An arginine on one strand of the target, a bacterial cupin domain-containing protein, meets a tryptophan and two aspartates of the starting nanobody. Every structure and change in binding described here comes from computation, and none from measurement.

Target: MKKAVIFLCLLAGTLAAQEARVTPLLSKDLPDLPGKEGRMIIVNYPPGGSTAVHRHNADVFVYVMEGSVVMQVKGGKQMTLTAGQSFYEAPGDIHLVSKNASTTAPAKFVVFFVTDKGAPISTPVK

Starting binder: EVQLVESGGGLVQPGGSLRLSCAASGSISGINLMAWYRQAPGKGRELVAGIWSDGDTDYADSVKGRFTISRDNAKNTLYLQMNSLRPEDTAVYYCAFMKLRGGGYLGLLYWGQGTLVTVSS

Predicted structure:
Amino acid sequence: MKKAVIFLCLLAGTLAAQEARVTPLLSKDLPDLPGKEGRMIIVNYPPGGSTAVHRHNADVFVYVMEGSVVMQVKGGKQMTLTAGQSFYEAPGDIHLVSKNASTTAPAKFVVFFVTDKGAPISTPVK
Amino acid sequence: EVQLVESGGGLVQPGGSLRLSCAASGSISGINLMAWYRQAPGKGRELVAGIWSDGDTDYADSVKGRFTISRDNAKNTLYLQMNSLRPEDTAVYYCAFMKLRGGGYLGLLYWGQGTLVTVSS
């Protein structure tokens, strides 16, 4: 009688990077600043979520609504921000680190931009 | 390219209902958010409702319980059912689709030309 040998193939699946969910909320031409617009977005990070290194040609104001995020601009201190805390990026700053501080809980923050009309909110850094 | 055409706007009395439609054509692969925005004269363009590719929905607080976003993927059509309409809902309503971008960046938004909703007695 032949014994059946069952080979269990363990497929090591790579987990796909969990992307931020970015929701545009509001945009407005700024009457007192000709050629400029204000934009507001909500960013939701799933657990372990992050944004790649990028640059804004804008003044950028961040306010953390839920959870915790790690933020760093090039040449600045890396900061962990919790709900109620804020962060600023100047035009031309390179945002080196933007990530959820947690691998188990989501994070949510609002971002307000003052930018040239029609400019992209962010651009990748090569 | 994605092209979006809104329809279904019009004049309605307070308490009335309208259903907006947004027909999409062109390449829609990679769309992760389909949404309705509105703009009243002198105001910013603001989110009304969005539906994500996984079916999650978001609503502005001002429309929760009155408006319902839905989609028909077979027809590439987005809908907004607007019930219990108020004068402050008067605006041009825009359909927007967002394509995914890698690295968590804001995706490319495509806009329709808008459809006017007027709520007036």

Numbering is sequential along each chain, rather than by an antibody scheme. Mutated residues always belong to the binder, and the residues they contact to the target. Each variant is built from and compared with the reference, the best design so far, beginning with the starting binder.

Problem. In CDR2, Trp52 rests against target Arg21, and Asp58 grazes Thr23. What is the verdict on tryptophan 52 to aspartate with aspartate 58 to threonine?

Solution. Unfavourable, with far weaker predicted binding. No reliable binding arrangement emerges. Losing the ring against Arg21 may matter, but the two mutations cannot be separated.

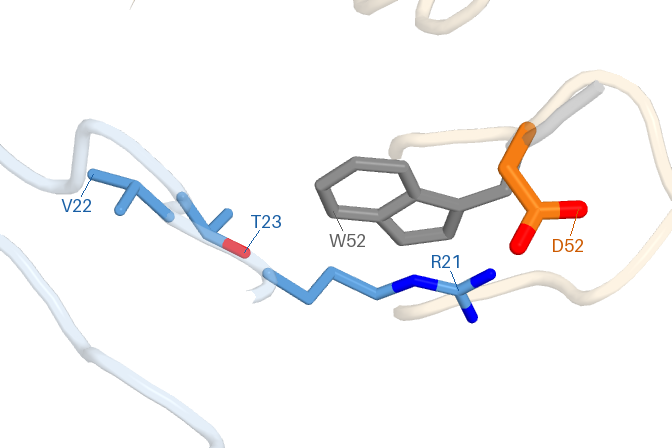
Tryptophan 52 to aspartate is overlaid on the reference pose, with the old side chain gray, the new one orange, and target Arg21, Val22 and Thr23 blue. Here and below, any dashes link polar atoms that lie close in one sampled model; the text goes by what most predictions agree on, which may be fewer bonds.

Problem. Trp52 covers Arg21, while Leu106 in CDR3 nestles among Val22, Pro24 and Ile121. Does a variant combining tryptophan 52 to glutamate and leucine 106 to serine bind more tightly than the reference?

Solution. No; predicted binding is far weaker. The binder cannot be placed with confidence, perhaps because two largely nonpolar contact surfaces become smaller and polar.

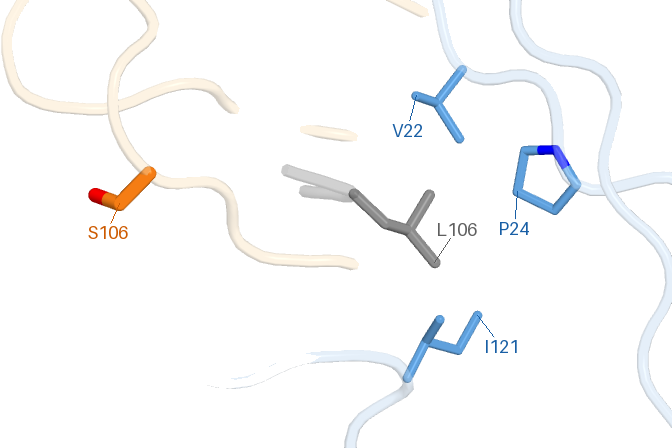
Leucine 106 to serine is overlaid near target Val22, Pro24 and Ile121.

Problem. Trp52 contacts Arg21, and Leu109 in CDR3 contacts Pro24. Would tryptophan 52 to isoleucine with leucine 109 to phenylalanine make a stronger or weaker candidate?

Solution. Much weaker, by prediction. The geometry is uncertain. Hydrophobicity alone may be insufficient at position 52, though Phe109 could also contribute.

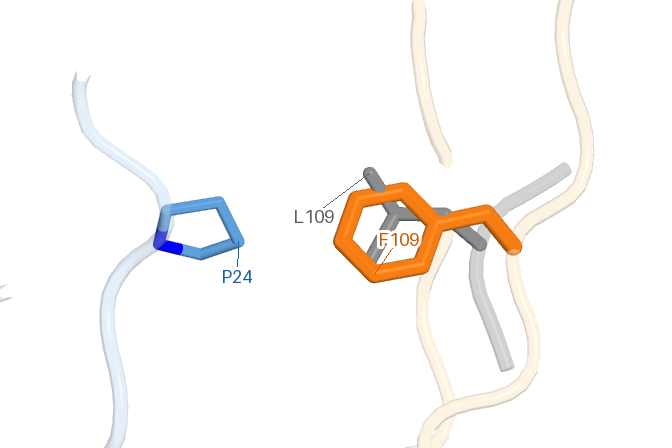
Leucine 109 to phenylalanine is overlaid near target Pro24.

Problem. Asp58 brushes Thr23, and Gly103 in CDR3 shares a backbone hydrogen bond with target Ala52. What is the verdict on aspartate 58 to asparagine with glycine 103 to asparagine?

Solution. Neutral. Predicted binding is essentially unchanged, and the reference stays. Asn58 still brushes Thr23, while Asn103 lies against Ala52, possibly trading a hydrogen bond for packing.

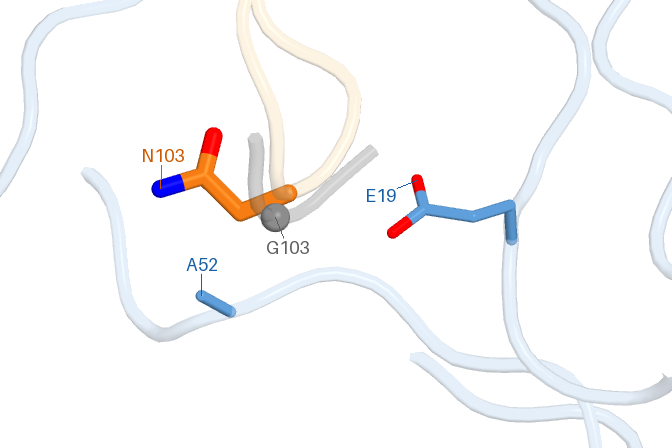
Glycine 103 to asparagine appears with target Glu19 and Ala52.

Problem. Trp52 leans on Arg21, and Gly104 in CDR3 skims Ala20, Val22 and Thr51. Does tryptophan 52 to tyrosine with glycine 104 to methionine tighten binding?

Solution. No; computed binding is far weaker. No dependable structure explains why. Methionine may crowd or stiffen the loop, or the tyrosine hydroxyl may fit poorly.

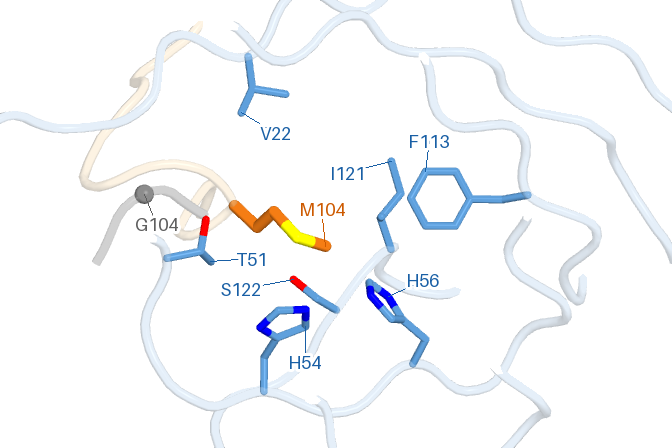
Glycine 104 to methionine is overlaid near target Val22, Thr51, His54 and Ile121.

Problem. Asp58 only just reaches Thr23. Would aspartate 58 to valine make a stronger or weaker candidate?

Solution. Stronger, the prediction suggests, and this variant becomes the reference. Val58 makes no lasting target contact, so its contacts do not explain the gain.

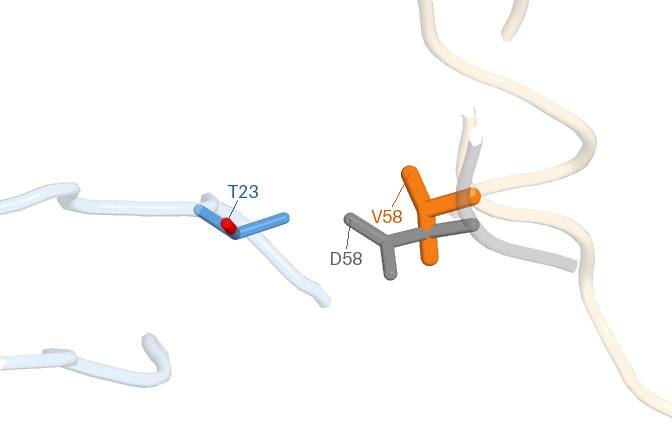
Aspartate 58 to valine appears with target Thr23.

Problem. Trp52 now touches Arg21 and Val22, while its CDR2 neighbour Asp54 forms a salt bridge with Arg21. What is the verdict on tryptophan 52 to glutamine with aspartate 54 to tyrosine?

Solution. Unfavourable, with a large predicted loss of binding. No convincing complex emerges, plausibly because Arg21 loses both a packing partner and a countercharge.

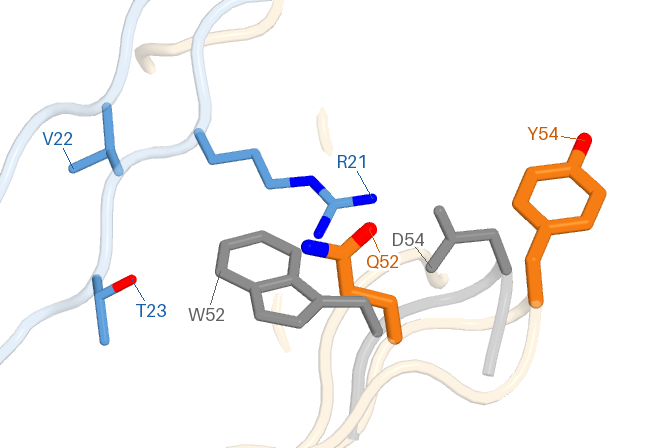
Tryptophan 52 to glutamine and aspartate 54 to tyrosine are overlaid near target Arg21, Val22 and Thr23.

Problem. Asp54 pairs with Arg21, and Tyr105 in CDR3 sits against target Thr51, His54 and Ser122. Does aspartate 54 to leucine with tyrosine 105 to phenylalanine tighten binding?

Solution. No; modelled binding is far weaker. Leu54 has no persistent contact, Phe105 meets Ile41, Thr51 and Ser122, and the backbone of binder Gly103 gains a hydrogen bond to Glu19. The lost salt bridge is a likely cause, though it is not isolated.

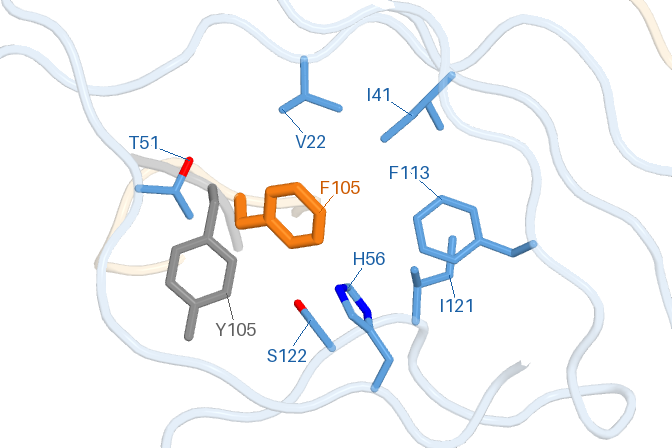
Tyrosine 105 to phenylalanine appears with target Ile41, Thr51 and Ser122.

Problem. Asp54 and Asp56, both in CDR2, form salt bridges with Arg21. Would aspartate 54 to glutamate with aspartate 56 to tyrosine make a stronger or weaker candidate?

Solution. Far weaker, as computed. The binder's placement is unresolved. Removing one carboxylate and lengthening the other's reach probably disrupts the pairing with arginine.

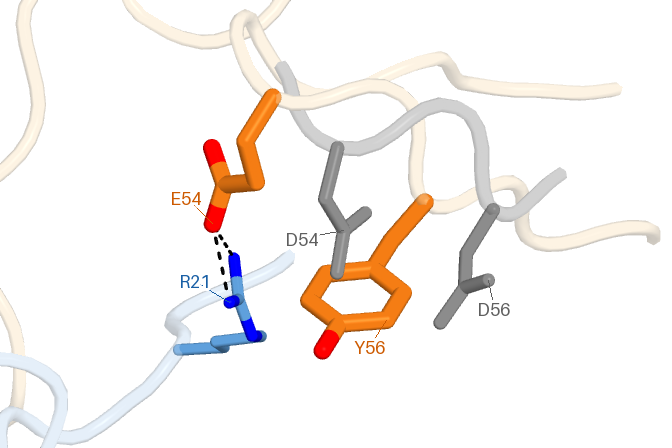
Aspartate 54 to glutamate and aspartate 56 to tyrosine appear with target Arg21.

Problem. In this reference, Leu106 rests on Pro124, and Leu109 lacks a consistent partner. What is the verdict on leucine 106 to phenylalanine with leucine 109 to phenylalanine?

Solution. Neutral. Expected binding is about the same, so the reference stays. Phe106 spans Ser122, Thr123 and Pro124, Phe109 reaches Pro24, and binder Tyr105 adds target Ile41 and His56. Larger rings apparently fit, but extra contact need not help.

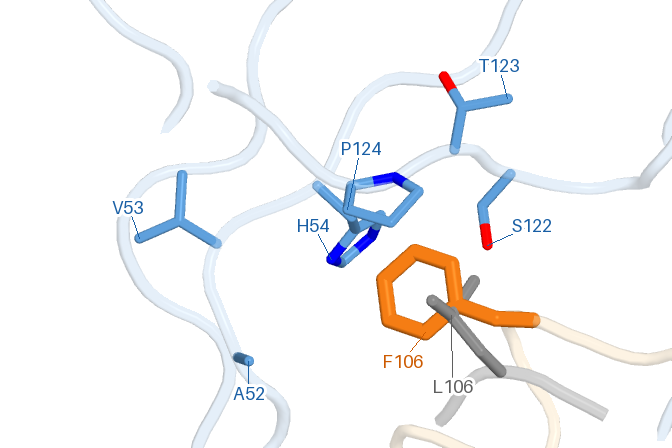
Leucine 106 to phenylalanine appears with target Ser122, Thr123 and Pro124.

Problem. Asp56 pairs its charge with Arg21. Does aspartate 56 to tyrosine alone tighten binding?

Solution. No; predicted binding is far weaker. Tyr56 lies against Arg21, but the salt bridge is gone. This single mutation suggests that packing cannot replace the negative charge here.

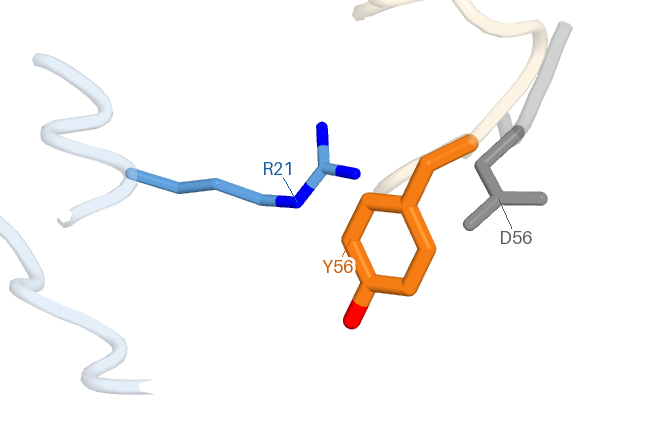
Aspartate 56 to tyrosine appears with target Arg21.

Problem. Asp56 bridges to Arg21, and Leu106 touches Pro124. Would aspartate 56 to tyrosine with leucine 106 to isoleucine make a stronger or weaker candidate?

Solution. Much weaker, by prediction. Tyr56 again leans on Arg21, while Ile106 meets Val22 and Ile121 and makes a backbone hydrogen bond to Ser122. These contacts seem unable to offset the missing charge.

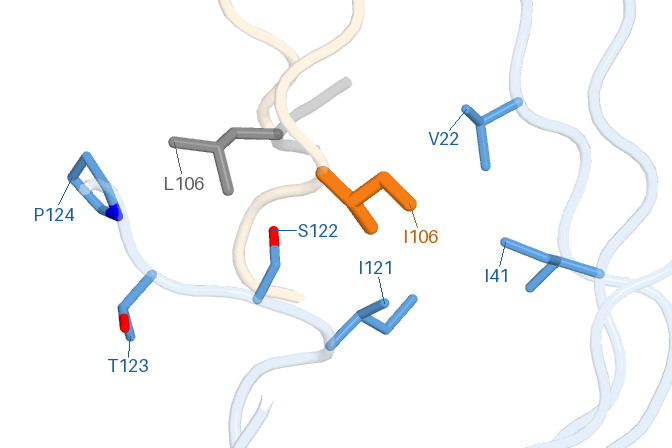
Leucine 106 to isoleucine appears with target Val22, Ile121, Ser122 and Pro124.

Problem. Tyr105 contacts target Thr51, His54 and Ser122, while Leu109 has no regular contact. What is the verdict on tyrosine 105 to phenylalanine with leucine 109 to arginine?

Solution. Neutral. Computed binding hardly changes, and the reference stays. Phe105 merely grazes Pro120 and Ser122, and Arg109 approaches the similarly charged target Arg39. Both look costly, so the contacts leave this tolerance unexplained.

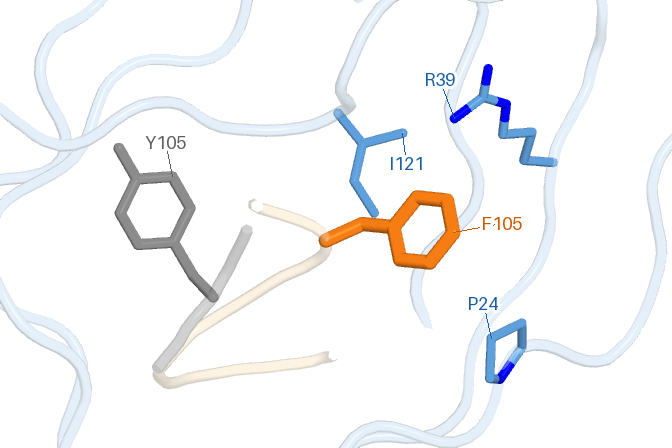
Tyrosine 105 to phenylalanine appears with target Pro24, Arg39 and Ile121, the reference overlaid on the variant's pose.

Problem. The ring of Tyr105 lies along target Thr51, His54 and Ser122. Does tyrosine 105 to arginine tighten binding?

Solution. No; expected binding is far weaker. Arg105 only brushes Pro124. Given the tolerated phenylalanine variant, this position seems to prefer an aromatic ring to a flexible, charged chain.

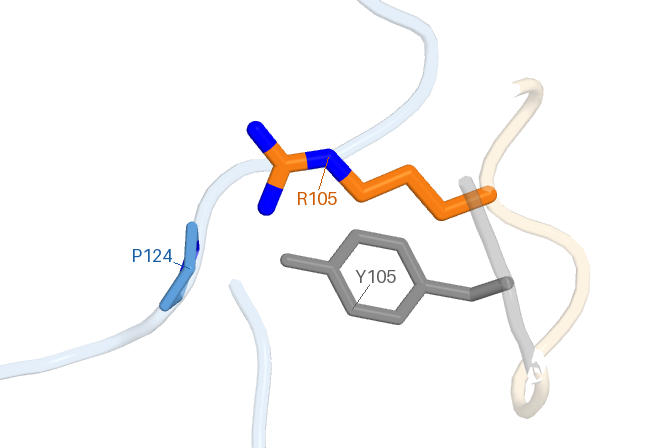
Tyrosine 105 to arginine appears with target Pro124, the reference overlaid on the variant's pose.

Problem. Trp52 covers Arg21 and Val22, and Leu100 in CDR3 skims Glu19. Would tryptophan 52 to phenylalanine with leucine 100 to methionine make a stronger or weaker candidate?

Solution. Stronger, as modelled, and both mutations enter the reference. Phe52 retains Arg21, while Met100 has no settled contact. Binder Glu46 gains contact with Leu26, and binder Tyr105 loses Ser122. A compact nonpolar ring may suit the arginine's flat face, but neither mutation earns the credit alone.

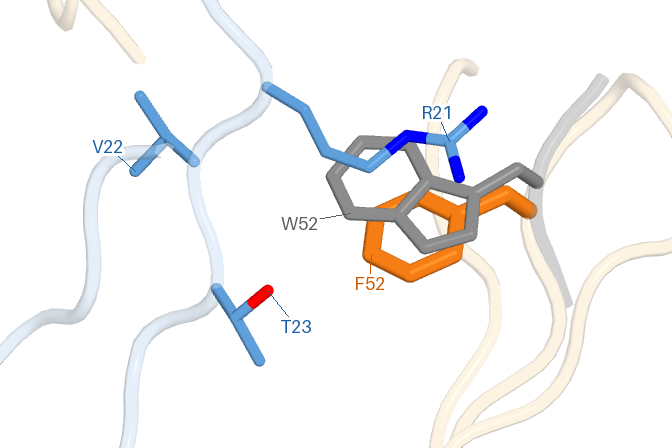
Tryptophan 52 to phenylalanine appears with target Arg21, Val22 and Thr23.

Problem. Met98 in CDR3 rests on Val22 and Pro24, and Leu109 now touches Pro24 again. What is the verdict on methionine 98 to phenylalanine with leucine 109 to glutamate?

Solution. Favourable: predicted binding improves, and both mutations join the reference. Phe98 lies against Pro24, and Glu109 forms a salt bridge with Arg39. Binder Tyr105 regains Ser122, while binder Glu46 loses Leu26. Aromatic packing on proline, the new charge pair, or both could account for the gain.

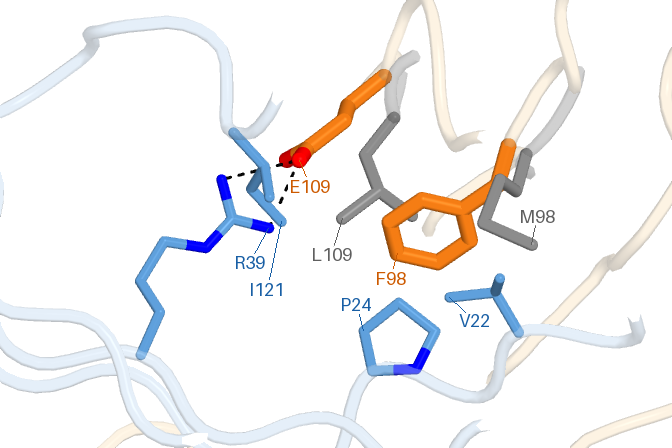
Methionine 98 to phenylalanine and leucine 109 to glutamate appear with target Val22, Pro24 and Arg39.

Problem. Phe52 leans on Arg21, and Gly104 lightly touches Ala20, Val22, Ser50 and Thr51. Does phenylalanine 52 to methionine with glycine 104 to asparagine tighten binding?

Solution. No; predicted binding is weaker. Met52 only grazes Arg21 and Thr23. Asn104 contacts target Ala52 and hydrogen-bonds to its backbone, but binder Gly103 loses its bond there. Binder Met100 loses a Val22 contact present in this reference, and binder Tyr105 loses Ser122. The missing ring or a rearranged CDR3 could be responsible.

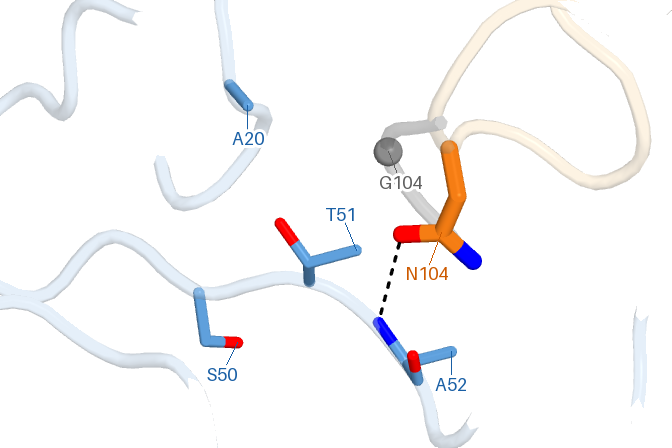
Glycine 104 to asparagine appears with target Ala20, Ser50, Thr51 and Ala52.

Problem. Phe98 sits against Pro24. Would phenylalanine 98 to glutamate make a stronger or weaker candidate?

Solution. Far weaker, the prediction suggests. Glu98 scarcely reaches Pro24. Binder Leu33 picks up Pro24, and binder Tyr105 exchanges Thr51 for Val22. The binder also loses the contact of Met100 with Val22 and the hydrogen bond of Gly103 with Ala52. A carboxylate probably suits this nonpolar patch poorly and unsettles the loop.

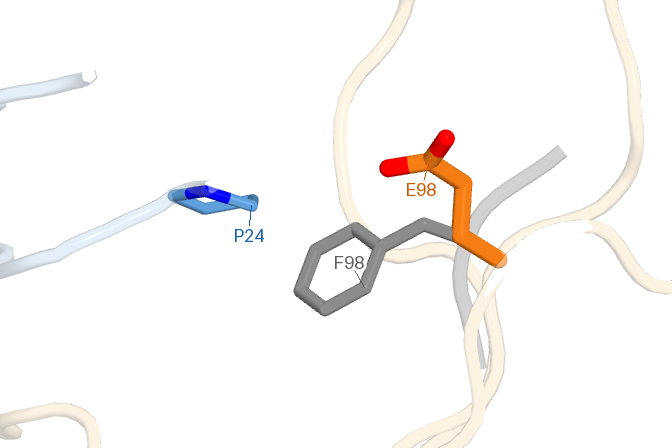
Phenylalanine 98 to glutamate appears with target Pro24.

The best design carries tryptophan 52 to phenylalanine, aspartate 58 to valine, methionine 98 to phenylalanine, leucine 100 to methionine and leucine 109 to glutamate. It is predicted to bind far better than the start, with a confidently modelled interface.

Final binder: EVQLVESGGGLVQPGGSLRLSCAASGSISGINLMAWYRQAPGKGRELVAGIFSDGDTVYADSVKGRFTISRDNAKNTLYLQMNSLRPEDTAVYYCAFFKMRGGGYLGLEYWGQGTLVTVSS

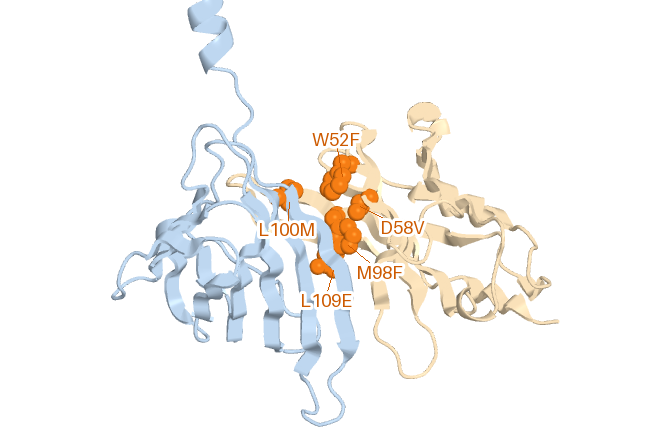
The final complex shows the target in pale blue, the binder in pale orange and the mutated side chains as orange spheres.

The predictions favour a binder that surrounds target Arg21 with two carboxylates, Asp54 and Asp56, and an aromatic ring, Phe52. They also favour nonpolar cover for target Pro24 and Val22 from Phe98 and Met100, an aromatic residue at 105 near target Thr51 and His54, and Glu109 opposite target Arg39. Binder Val58 helps without a lasting contact, while the other retained mutations arrive in pairs, leaving their individual gains uncertain.

The framework keeps its starting contacts, which no mutation tests directly. Binder Tyr37 rests on target Pro24 and hydrogen-bonds to its backbone, while binder Arg45 and Leu47 pair backbones with target Ser27 and Leu25.

The predictions argue against removing the acids around target Arg21, replacing the ring at binder position 52 with a nonaromatic side chain, or introducing Glu98 or Arg105. More tentatively, they favour keeping binder Gly104, whose flexibility may help Gly103 pair with the backbone of target Ala52.